Interface variants of an antibody Fv against ribosomal protein uS15

An arginine on one helix of small ribosomal subunit protein uS15 marked the spot where the light-chain loops of the starting antibody Fv converged. The rest of the site extended across the target's helical surface to its C-terminal tail.

Target sequence: MTMTKAKKKEVIEKVSAGPNDTGSSSSQVALLTERIQYLSKHLTNNPKDNSSKRGLSLLISKRKSLLSYLERTNKEEYQKLIKQLGLRK

Starting design: VH: QVQLQESGPGLVKPSETLSLTCTVSGFTGDFRDDHWVRQAPGKGLEWLGVIFNGVLPVYNTPFTSRLTISVDTSKNQFSLKLSSVTAADTAVYYCARESIGLLDHWGQGTLVTVSS VL: EIVLTQSPDFQSVTPKEKVTITCRASQSISRLLHWYQQKPDQSPKLLIKHADVLESGIPSRFSGSGSGTDFTLTINSLEAEDAATYYCQQYSTLPFTFGQGTKLEIK

This is the structural model for those sequences.
Amino acid sequence: MTMTKAKKKEVIEKVSAGPNDTGSSSSQVALLTERIQYLSKHLTNNPKDNSSKRGLSLLISKRKSLLSYLERTNKEEYQKLIKQLGLRK
Amino acid sequence: QVQLQESGPGLVKPSETLSLTCTVSGFTGDFRDDHWVRQAPGKGLEWLGVIFNGVLPVYNTPFTSRLTISVDTSKNQFSLKLSSVTAADTAVYYCARESIGLLDHWGQGTLVTVSS
Amino acid sequence: EIVLTQSPDFQSVTPKEKVTITCRASQSISRLLHWYQQKPDQSPKLLIKHADVLESGIPSRFSGSGSGTDFTLTINSLEAEDAATYYCQQYSTLPFTFGQGTKLEIK
Repeated sequence: MTMTKAKKKEVIEKVSAGPNDTGSSSSQVALLTERIQYLSKHLTNNPKDNSSKRGLSLLISKRKSLLSYLERTNKEEYQKLIKQLGLRK
Repeated sequence: QVQLQESGPGLVKPSETLSLTCTVSGFTGDFRDDHWVRQAPGKGLEWLGVIFNGVLPVYNTPFTSRLTISVDTSKNQFSLKLSSVTAADTAVYYCARESIGLLDHWGQGTLVTVSS
Repeated sequence: EIVLTQSPDFQSVTPKEKVTITCRASQSISRLLHWYQQKPDQSPKLLIKHADVLESGIPSRFSGSGSGTDFTLTINSLEAEDAATYYCQQYSTLPFTFGQGTKLEIK
């Protein structure tokens, strides 16, 4: 699953203090969220694509691990991030 | 507030298909992972499966040949079908919504009895 | 598949007593484990998330600990309303799995 360089930058800027903040847990969650959305839309139209199913499962698991870690270690940033990404309870 | 409600027949004959629907209301997020969990009378919780983002079902191993989880996004519903049921499938069936790794919203549960 | 084994299966307890329930995973799950409480005729209720984070609205007498394969739910100074069945659940690897449950009853 490939995002353009420009799209990656846009996604990172949405959740970070600057366009060069590519390594933070929040940036990684944002990028994973975009990839998950893309694969989900793809699978709606291609429900038998097993390679994409495996890819989506891995991305979901990785995002959950990062969000668990973030909620444990930085609750304020976690709450900001889920609001910014529309992942609210 | 997110609310979930199970619906469907409370009695199913052996060898037939158990079919339940969960109606979800009050949700405002972009992502949803919807689960089915059951509990036989006097027994523990058994995770049946999930449908991630309304598109990717994953089933617990004993159920992979009998279980189907599907979504109707136009009605905010997701469904369970369990084929070839026996008395061992008698249980309270819960639907639950995962919010970012947590099963934090559960339906009230509906008892399904498999009996002749 | 990851098997969760709880101990004990059942415990008769006295109010104000400290209670410890354990959950052992068949392989490392890091801290990716939740604890639920289920009272009779009710749906399960989340108590502890991520092994050791108390859910909002849950009394502070509940706490969780552990990492890897060994996890503990502790109730400091048990109250009568804590009579319930407790389940651990892992979310490290699909399929999600629950422990078999620990039932607490008041003496």

All structures and binding outcomes described here were predicted, and none was measured. Numbering runs sequentially along each chain and follows no antibody scheme. Binder residues carry the prefix VH or VL, and residues without a prefix belong to the target. Each trial was made from the running best and compared with it.

Trial 1. With VL R31F in CDR-L1 and VL D52N in CDR-L2, predicted affinity rose sharply. VL R31 had rested against R72, putting two positive charges together, whereas the phenylalanine lay across S68, Y69 and R72. VL D52 had only grazed R72, and the asparagine hydrogen-bonded to it. VL H50 also gained a backbone hydrogen bond with R72. Trading repulsion for aromatic packing probably helped, although this trial did not separate the two swaps. Both were carried forward.

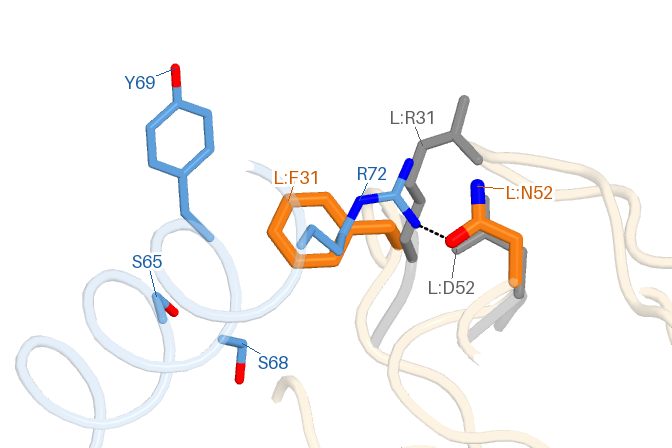
VL R31F and VL D52N are shown with S68, Y69 and R72, with old side chains in gray, new ones in orange and target residues in blue. Dashes in these pictures mark polar contacts in a single prediction; only those that persist from model to model count as bonds in the text.

Trial 2. The CDR-H1 swaps VH G29W and VH F31V left predicted affinity about where it was. The tryptophan spread over G86, R88 and K89 in the target's tail, where the glycine had only brushed G86. The valine, however, gave up most of the phenylalanine's contact with L87. A gain and a loss may have cancelled, or neither may have mattered much. The running best was retained.

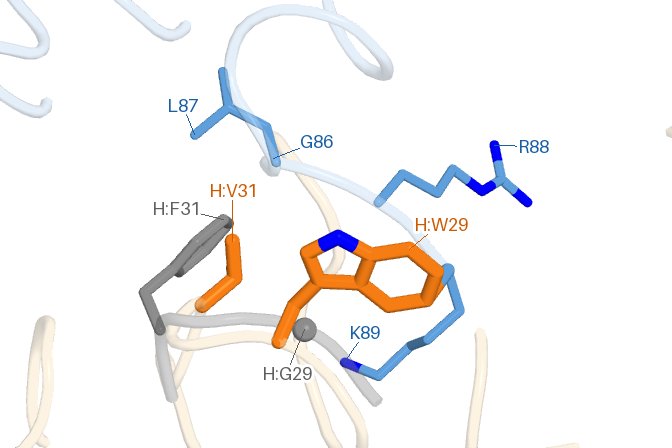
VH F31V and VH G29W are shown beside target residues G86, L87, R88 and K89.

Trial 3. VH N53S in CDR-H2, combined with VL Y91K in CDR-L3, was strongly disfavored by the calculation. VH N53 had hydrogen-bonded to S40, and VL Y91 had both leaned on S68 and hydrogen-bonded to it. The variant could not be placed reliably on the target, so its contacts were unknown. A lysine near K64 might be unwelcome, but the cause remained open, and neither swap was kept.

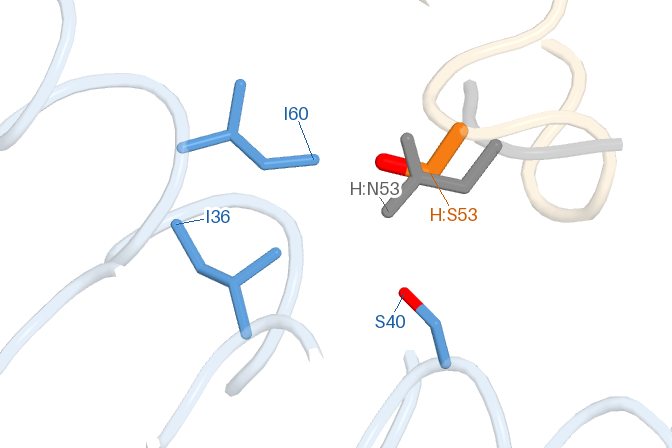
VH N53S is shown with target residues I36, S40 and I60.

Trial 4. A variant carrying VH N53W and the CDR-H3 swap VH I100L underperformed in silico by a wide margin. The tryptophan lay against I36 and lacked the asparagine's hydrogen bond to S40, while neighboring VH V55 also lost S40. The leucine touched I82 and L87 in place of the isoleucine's K64, L67 and Y78. Either the added bulk in CDR-H2 or the altered branching in CDR-H3 could have spoiled the fit. Both swaps were dropped.

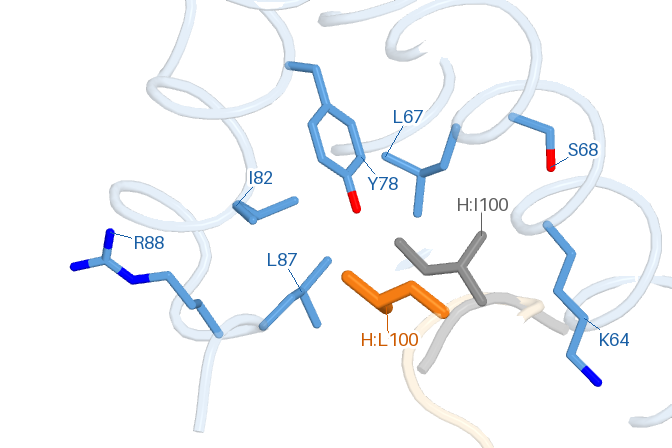
VH I100L is shown among target residues K64, L67, Y78, I82 and L87.

Trial 5. Predicted affinity fell steeply with VH F31W and the framework swap VL K49D. The tryptophan made no lasting contact where the phenylalanine had met L87. VL K49 had formed a salt bridge with E71, and the aspartate instead set a negative charge beside that glutamate, although it did pair with R88. The binder shifted on the target, and the salt bridge from VH E98 to K64 was lost. Charge reversal was a plausible cause, but the larger ring may have contributed. The running best stood.

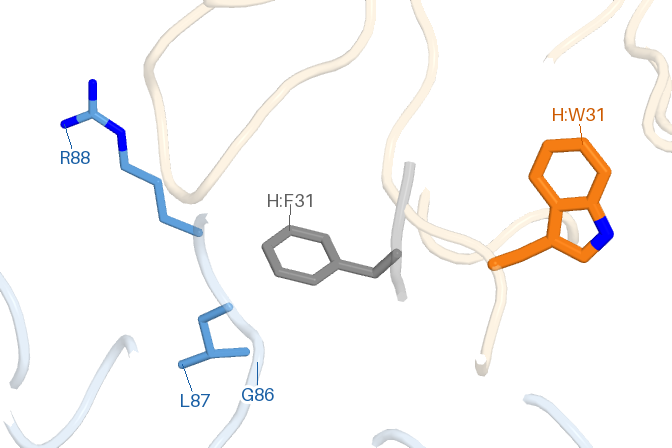
VH F31W is shown near target residues G86, L87 and R88.

Trial 6. The single swap VH F31E outperformed the running best in silico. The glutamate preserved the phenylalanine's contact with L87 and added a salt bridge with R63. Elsewhere, VL Y91 came to rest against K64. Glutamate probably suited this spot because its methylene groups could lie on the leucine while its carboxylate reached the arginine. The swap was carried forward.

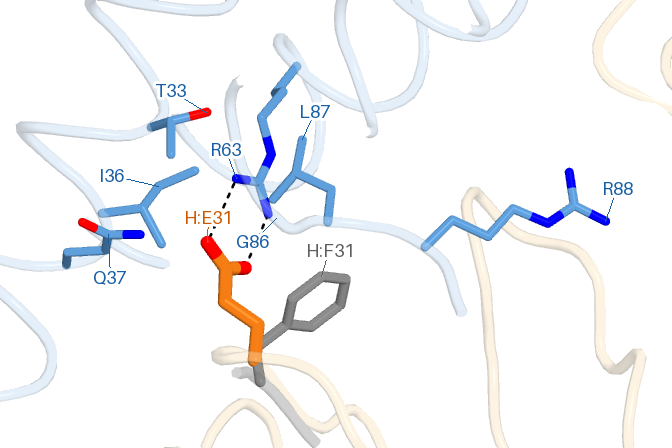
VH F31E is shown with target residues T33, Q37, R63 and L87.

Trial 7. VH G54S in CDR-H2 and VL F96Q in CDR-L3 made no appreciable difference to the calculation. Neither glycine nor serine at VH position 54 held a steady contact with the target, and both phenylalanine and glutamine at VL position 96 only skimmed K64. VH I100 lost its contact with Y78 at no evident cost. The two swapped positions appeared peripheral, and the variant was not adopted.

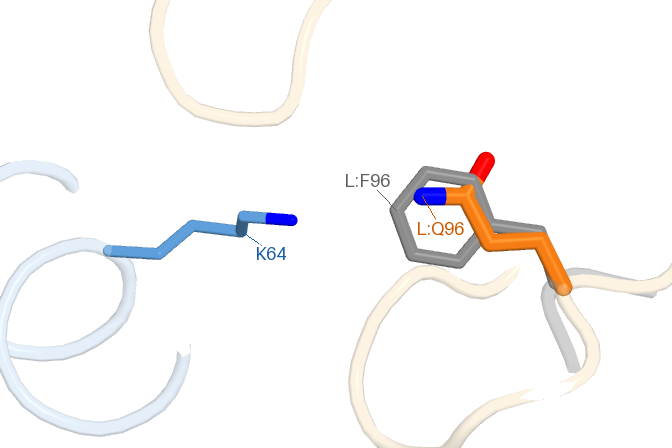
VL F96Q is shown beside target residue K64.

Trial 8. Pairing VH N53L with VL F31N brought a large fall in predicted affinity. The leucine touched S40 and target L56 but could not reproduce the asparagine's hydrogen bond to S40. In CDR-L1, the ring's broad contact with S68, Y69 and R72 shrank to a glancing touch on R72, and VL H50 lost its backbone hydrogen bond with that arginine. This trial alone could not apportion the loss between the swaps, and both were discarded.

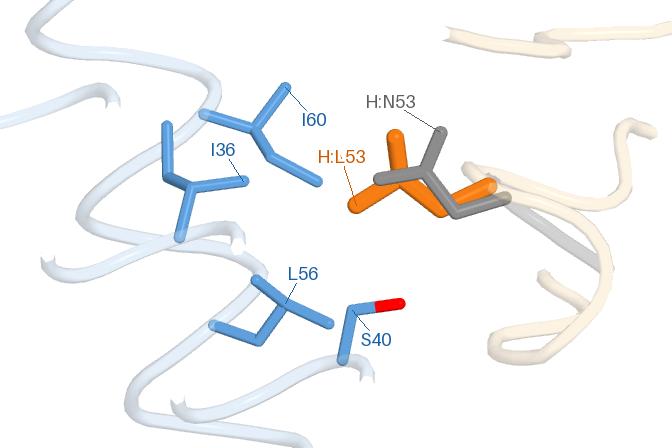
VH N53L is shown with target residues I36, S40, L56 and I60.

Trial 9. VH G101S, in CDR-H3, performed on a par with the running best in silico. The glycine had been at the edge of contact with K64, and the serine was similarly marginal to K64 and S68. Adjacent VH I100 no longer lay against K64. A small side chain seemed to be tolerated here without adding anything useful, and the glycine stayed.

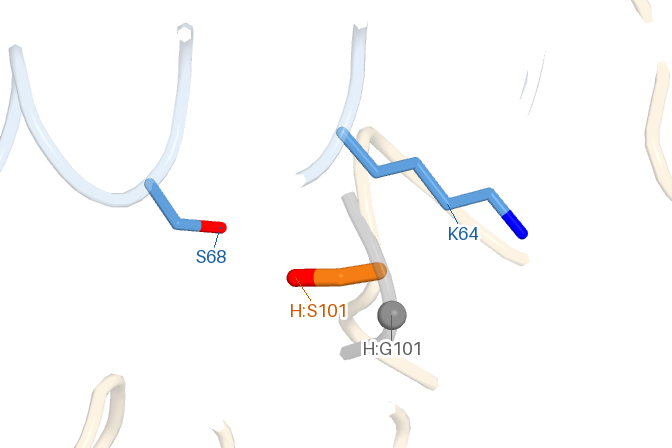
VH G101S is shown next to target residues K64 and S68.

Trial 10. The calculation disfavored VH G101Q together with VL K49Q. The glutamine in VH settled against K64, which the glycine had hardly reached, while VH I100 lost that contact. The glutamine in VL retained only a faint touch on E71 in place of the lysine's packing and salt bridge. As in trial 5, losing this charge pair accompanied a poorer prediction, although neither trial isolated it. The running best was unchanged.

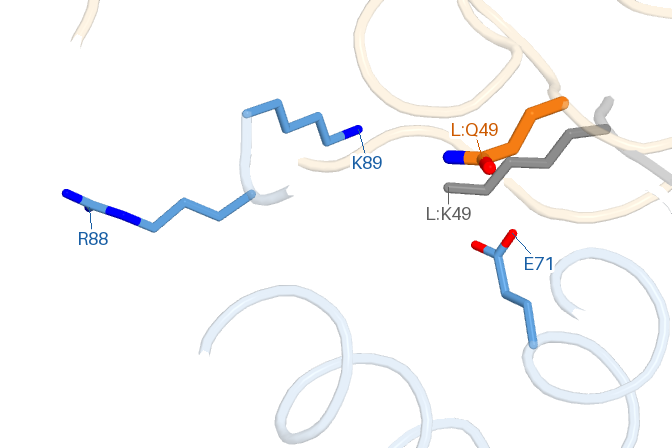
VL K49Q is shown with target residues E71, R88 and K89.

Trial 11. On its own, VL F31N greatly underperformed the running best in silico. The asparagine merely grazed S68 and R72, where the phenylalanine had covered both along with Y69. The effect spread to CDR-L2, as VL H50 lost its packing and backbone hydrogen bond with R72, and VL N52 lost its hydrogen bond to the same residue. In this background the ring appeared to support the surrounding contacts with R72, and its removal could have accounted for the result of trial 8. The phenylalanine was retained.

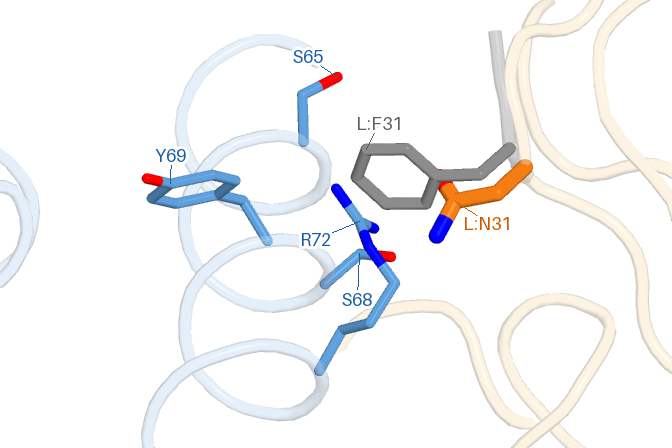
VL F31N is shown against target residues S65, S68, Y69 and R72.

Trial 12. VH E31M and the CDR-L2 swap VL H50W were heavily disfavored by the calculation. The methionine lay against R63 and L87 but had no charge for a salt bridge. The tryptophan kept contact with S68 and E71 and the backbone hydrogen bond with R72, yet lost the histidine's hydrogen bond to E71 and its packing against R72. VL Y91 moved its hydrogen bond from S68 to K64, and VH D33 gained a salt bridge with K64. These gains apparently did not make up for the lost polar pairings, and neither swap was kept.

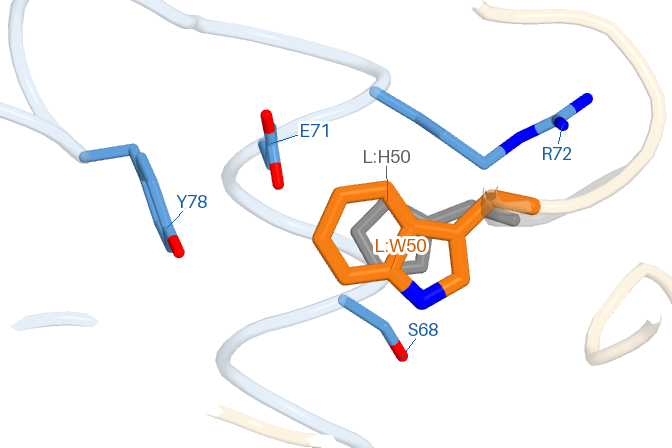
VL H50W is shown with target residues S68, E71, R72 and Y78.

Trial 13. Predicted affinity rose with VH F52Y in CDR-H2 and VH L102R in CDR-H3. The tyrosine kept the ring's contact with I60 and added a hydrogen bond to K64. The leucine had scarcely reached R88, whereas the arginine formed a salt bridge with E71. Contacts with the tail also rearranged: VH D30 gained a backbone hydrogen bond with G86 and VH D33 a salt bridge with K89, while VH D104 lost its salt bridge with R88. Either new polar side chain may have supplied the benefit, and both were carried forward.

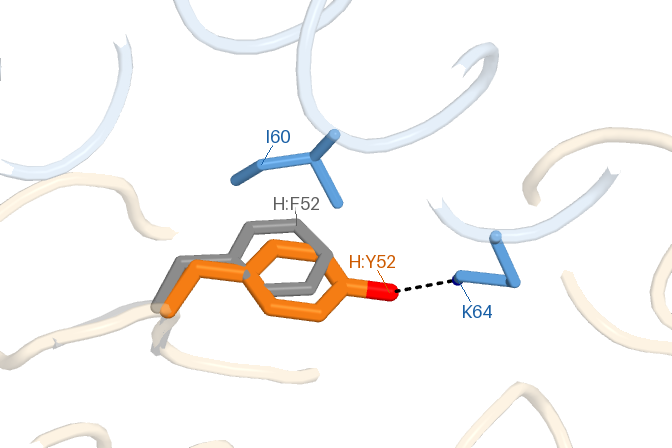
VH F52Y is shown beside target residues I60 and K64.

Trial 14. When VH D30T in CDR-H1 was combined with VL F31N, predicted affinity held roughly level. The threonine preserved the backbone pairing with G86 and added hydrogen bonds to Q37 and to the G86 backbone. The asparagine gave up S68 and Y69 but this time rested against R72, although VL H50 and VL N52 again lost their hydrogen bonds with it. The threonine may have offset the penalty seen in trial 11, or the swaps from trial 13 may have made the ring less important. The variant was not adopted.

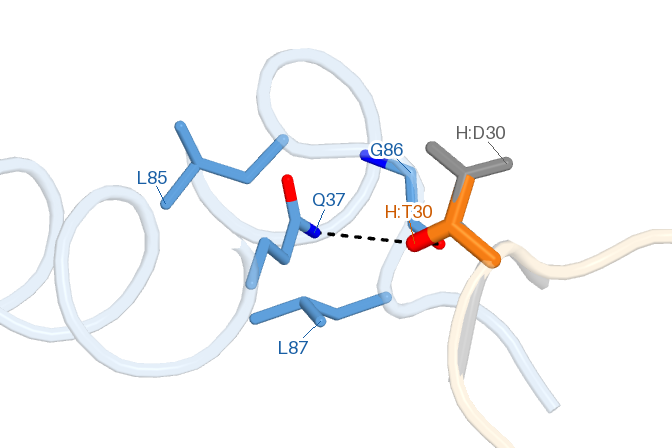
VH D30T is shown with target residues Q37, L85, G86 and L87.

Trial 15. The calculation rated VH G29P with VH N53L about equal to the running best. Proline, which has no backbone amide hydrogen, lost the glycine's backbone hydrogen bond with R88 and only brushed the tail, while VH D30 lost its hold on G86. The leucine exchanged the hydrogen bond to S40 for contact with target L56. The contacts did not explain why these losses cost so little, but the result suggested that the S40 hydrogen bond was dispensable here. Neither swap was carried forward.

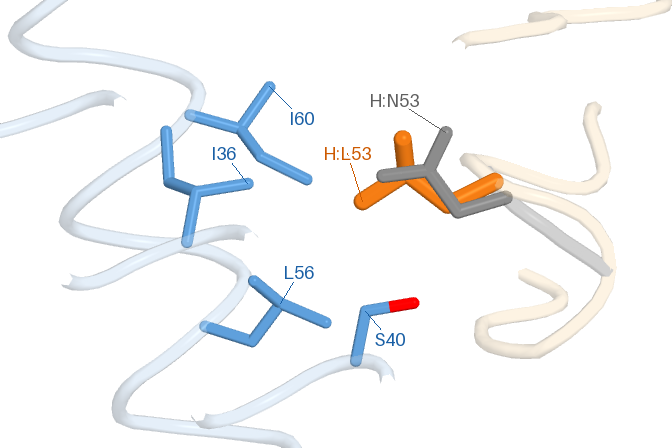
VH N53L is shown among target residues I36, S40, L56 and I60.

Trial 16. VH L56E in CDR-H2 and VH I100M together underperformed in silico. The glutamate still lay against K53 and target L56 and now hydrogen-bonded to S57, but it formed no salt bridge with K53. The methionine kept L67 and Y78 while losing K64 and S68. In the tail, K89 lost its links to VH D33 and VH E98. An unpaired charge or a looser fit in CDR-H3 could have been responsible, and the running best remained in place.

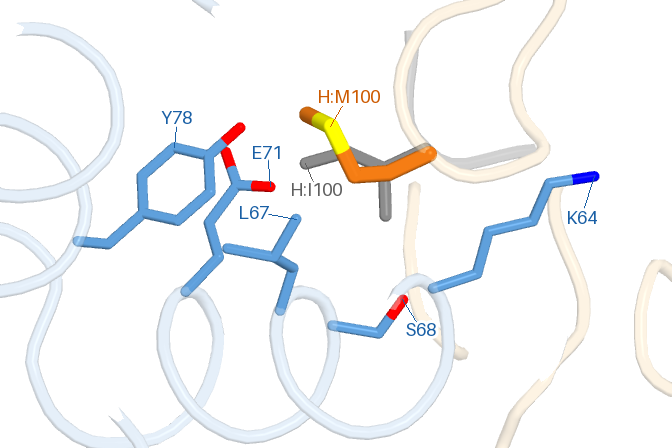
VH I100M is shown with target residues K64, L67, S68 and Y78.

Trial 17. With VL F31T and VL F96V, predicted affinity fell. The threonine made only slight contact with R72 in place of the ring's coverage of S68, Y69 and R72, and the valine lost an already marginal touch on K64. VH Y52 lost its hydrogen bond to K64, which instead engaged VH D33 and VL Y91. Trials 7 and 11 pointed to VL position 31 as the likelier cause, though the valine could not be excluded. Both swaps were set aside.

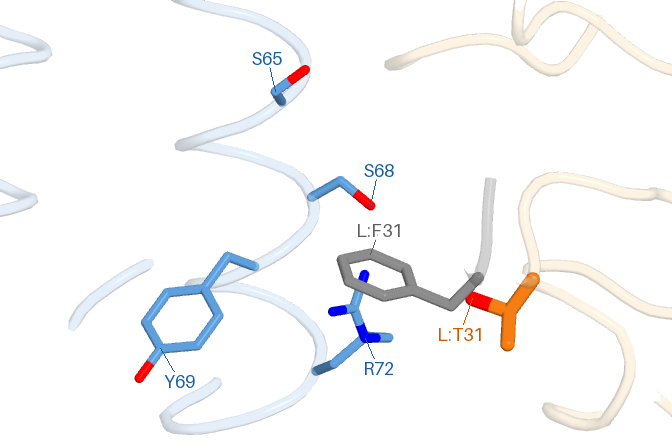
VL F31T is shown beside target residues S65, S68, Y69 and R72.

The best design overall was that of trial 13, which carried VH F31E, VH F52Y, VH L102R, VL R31F and VL D52N. It far outperformed the starting design in silico, and its interface was predicted with confidence.

Final design: VH: QVQLQESGPGLVKPSETLSLTCTVSGFTGDERDDHWVRQAPGKGLEWLGVIYNGVLPVYNTPFTSRLTISVDTSKNQFSLKLSSVTAADTAVYYCARESIGRLDHWGQGTLVTVSS VL: EIVLTQSPDFQSVTPKEKVTITCRASQSISFLLHWYQQKPDQSPKLLIKHANVLESGIPSRFSGSGSGTDFTLTINSLEAEDAATYYCQQYSTLPFTFGQGTKLEIK

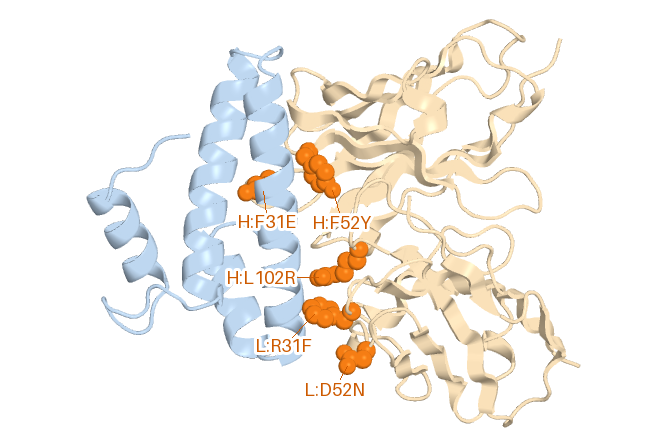
The whole final complex is shown with the target in pale blue, the binder in pale orange and the side chains that differ from the start as orange spheres.

Taken together, the predictions favored a binder that paired the charges on this largely basic surface and covered the nonpolar patches between them. The clearest evidence, from single swaps, supported a phenylalanine at VL position 31 across S68, Y69 and R72, and a glutamate at VH position 31 between R63 and L87. Paired swaps suggested positive side chains facing E71 (VL K49 and VH R102), a compact hydrogen-bonding ring at VL H50, a neutral amide at VL N52 beside R72, and a tyrosine at VH position 52 spanning I60 and K64. The favored model also retained the salt bridge from VH E98 to K64, the hydrogen bond from VL Y91 to S68, and aliphatic packing by VH L56 and VH I100.

The calculation generally disfavored variants that put like charges beside E71 or R72, removed the salt bridges to R63 or E71, or placed a small polar residue at VL position 31, although one combination tolerated that last change. Variants with tryptophan at VH position 31, VH position 53 or VL position 50 also fared poorly, each alongside a second swap. Modest changes at the margins, such as VH G54S, VH G101S and VL F96Q, left predicted binding essentially unchanged.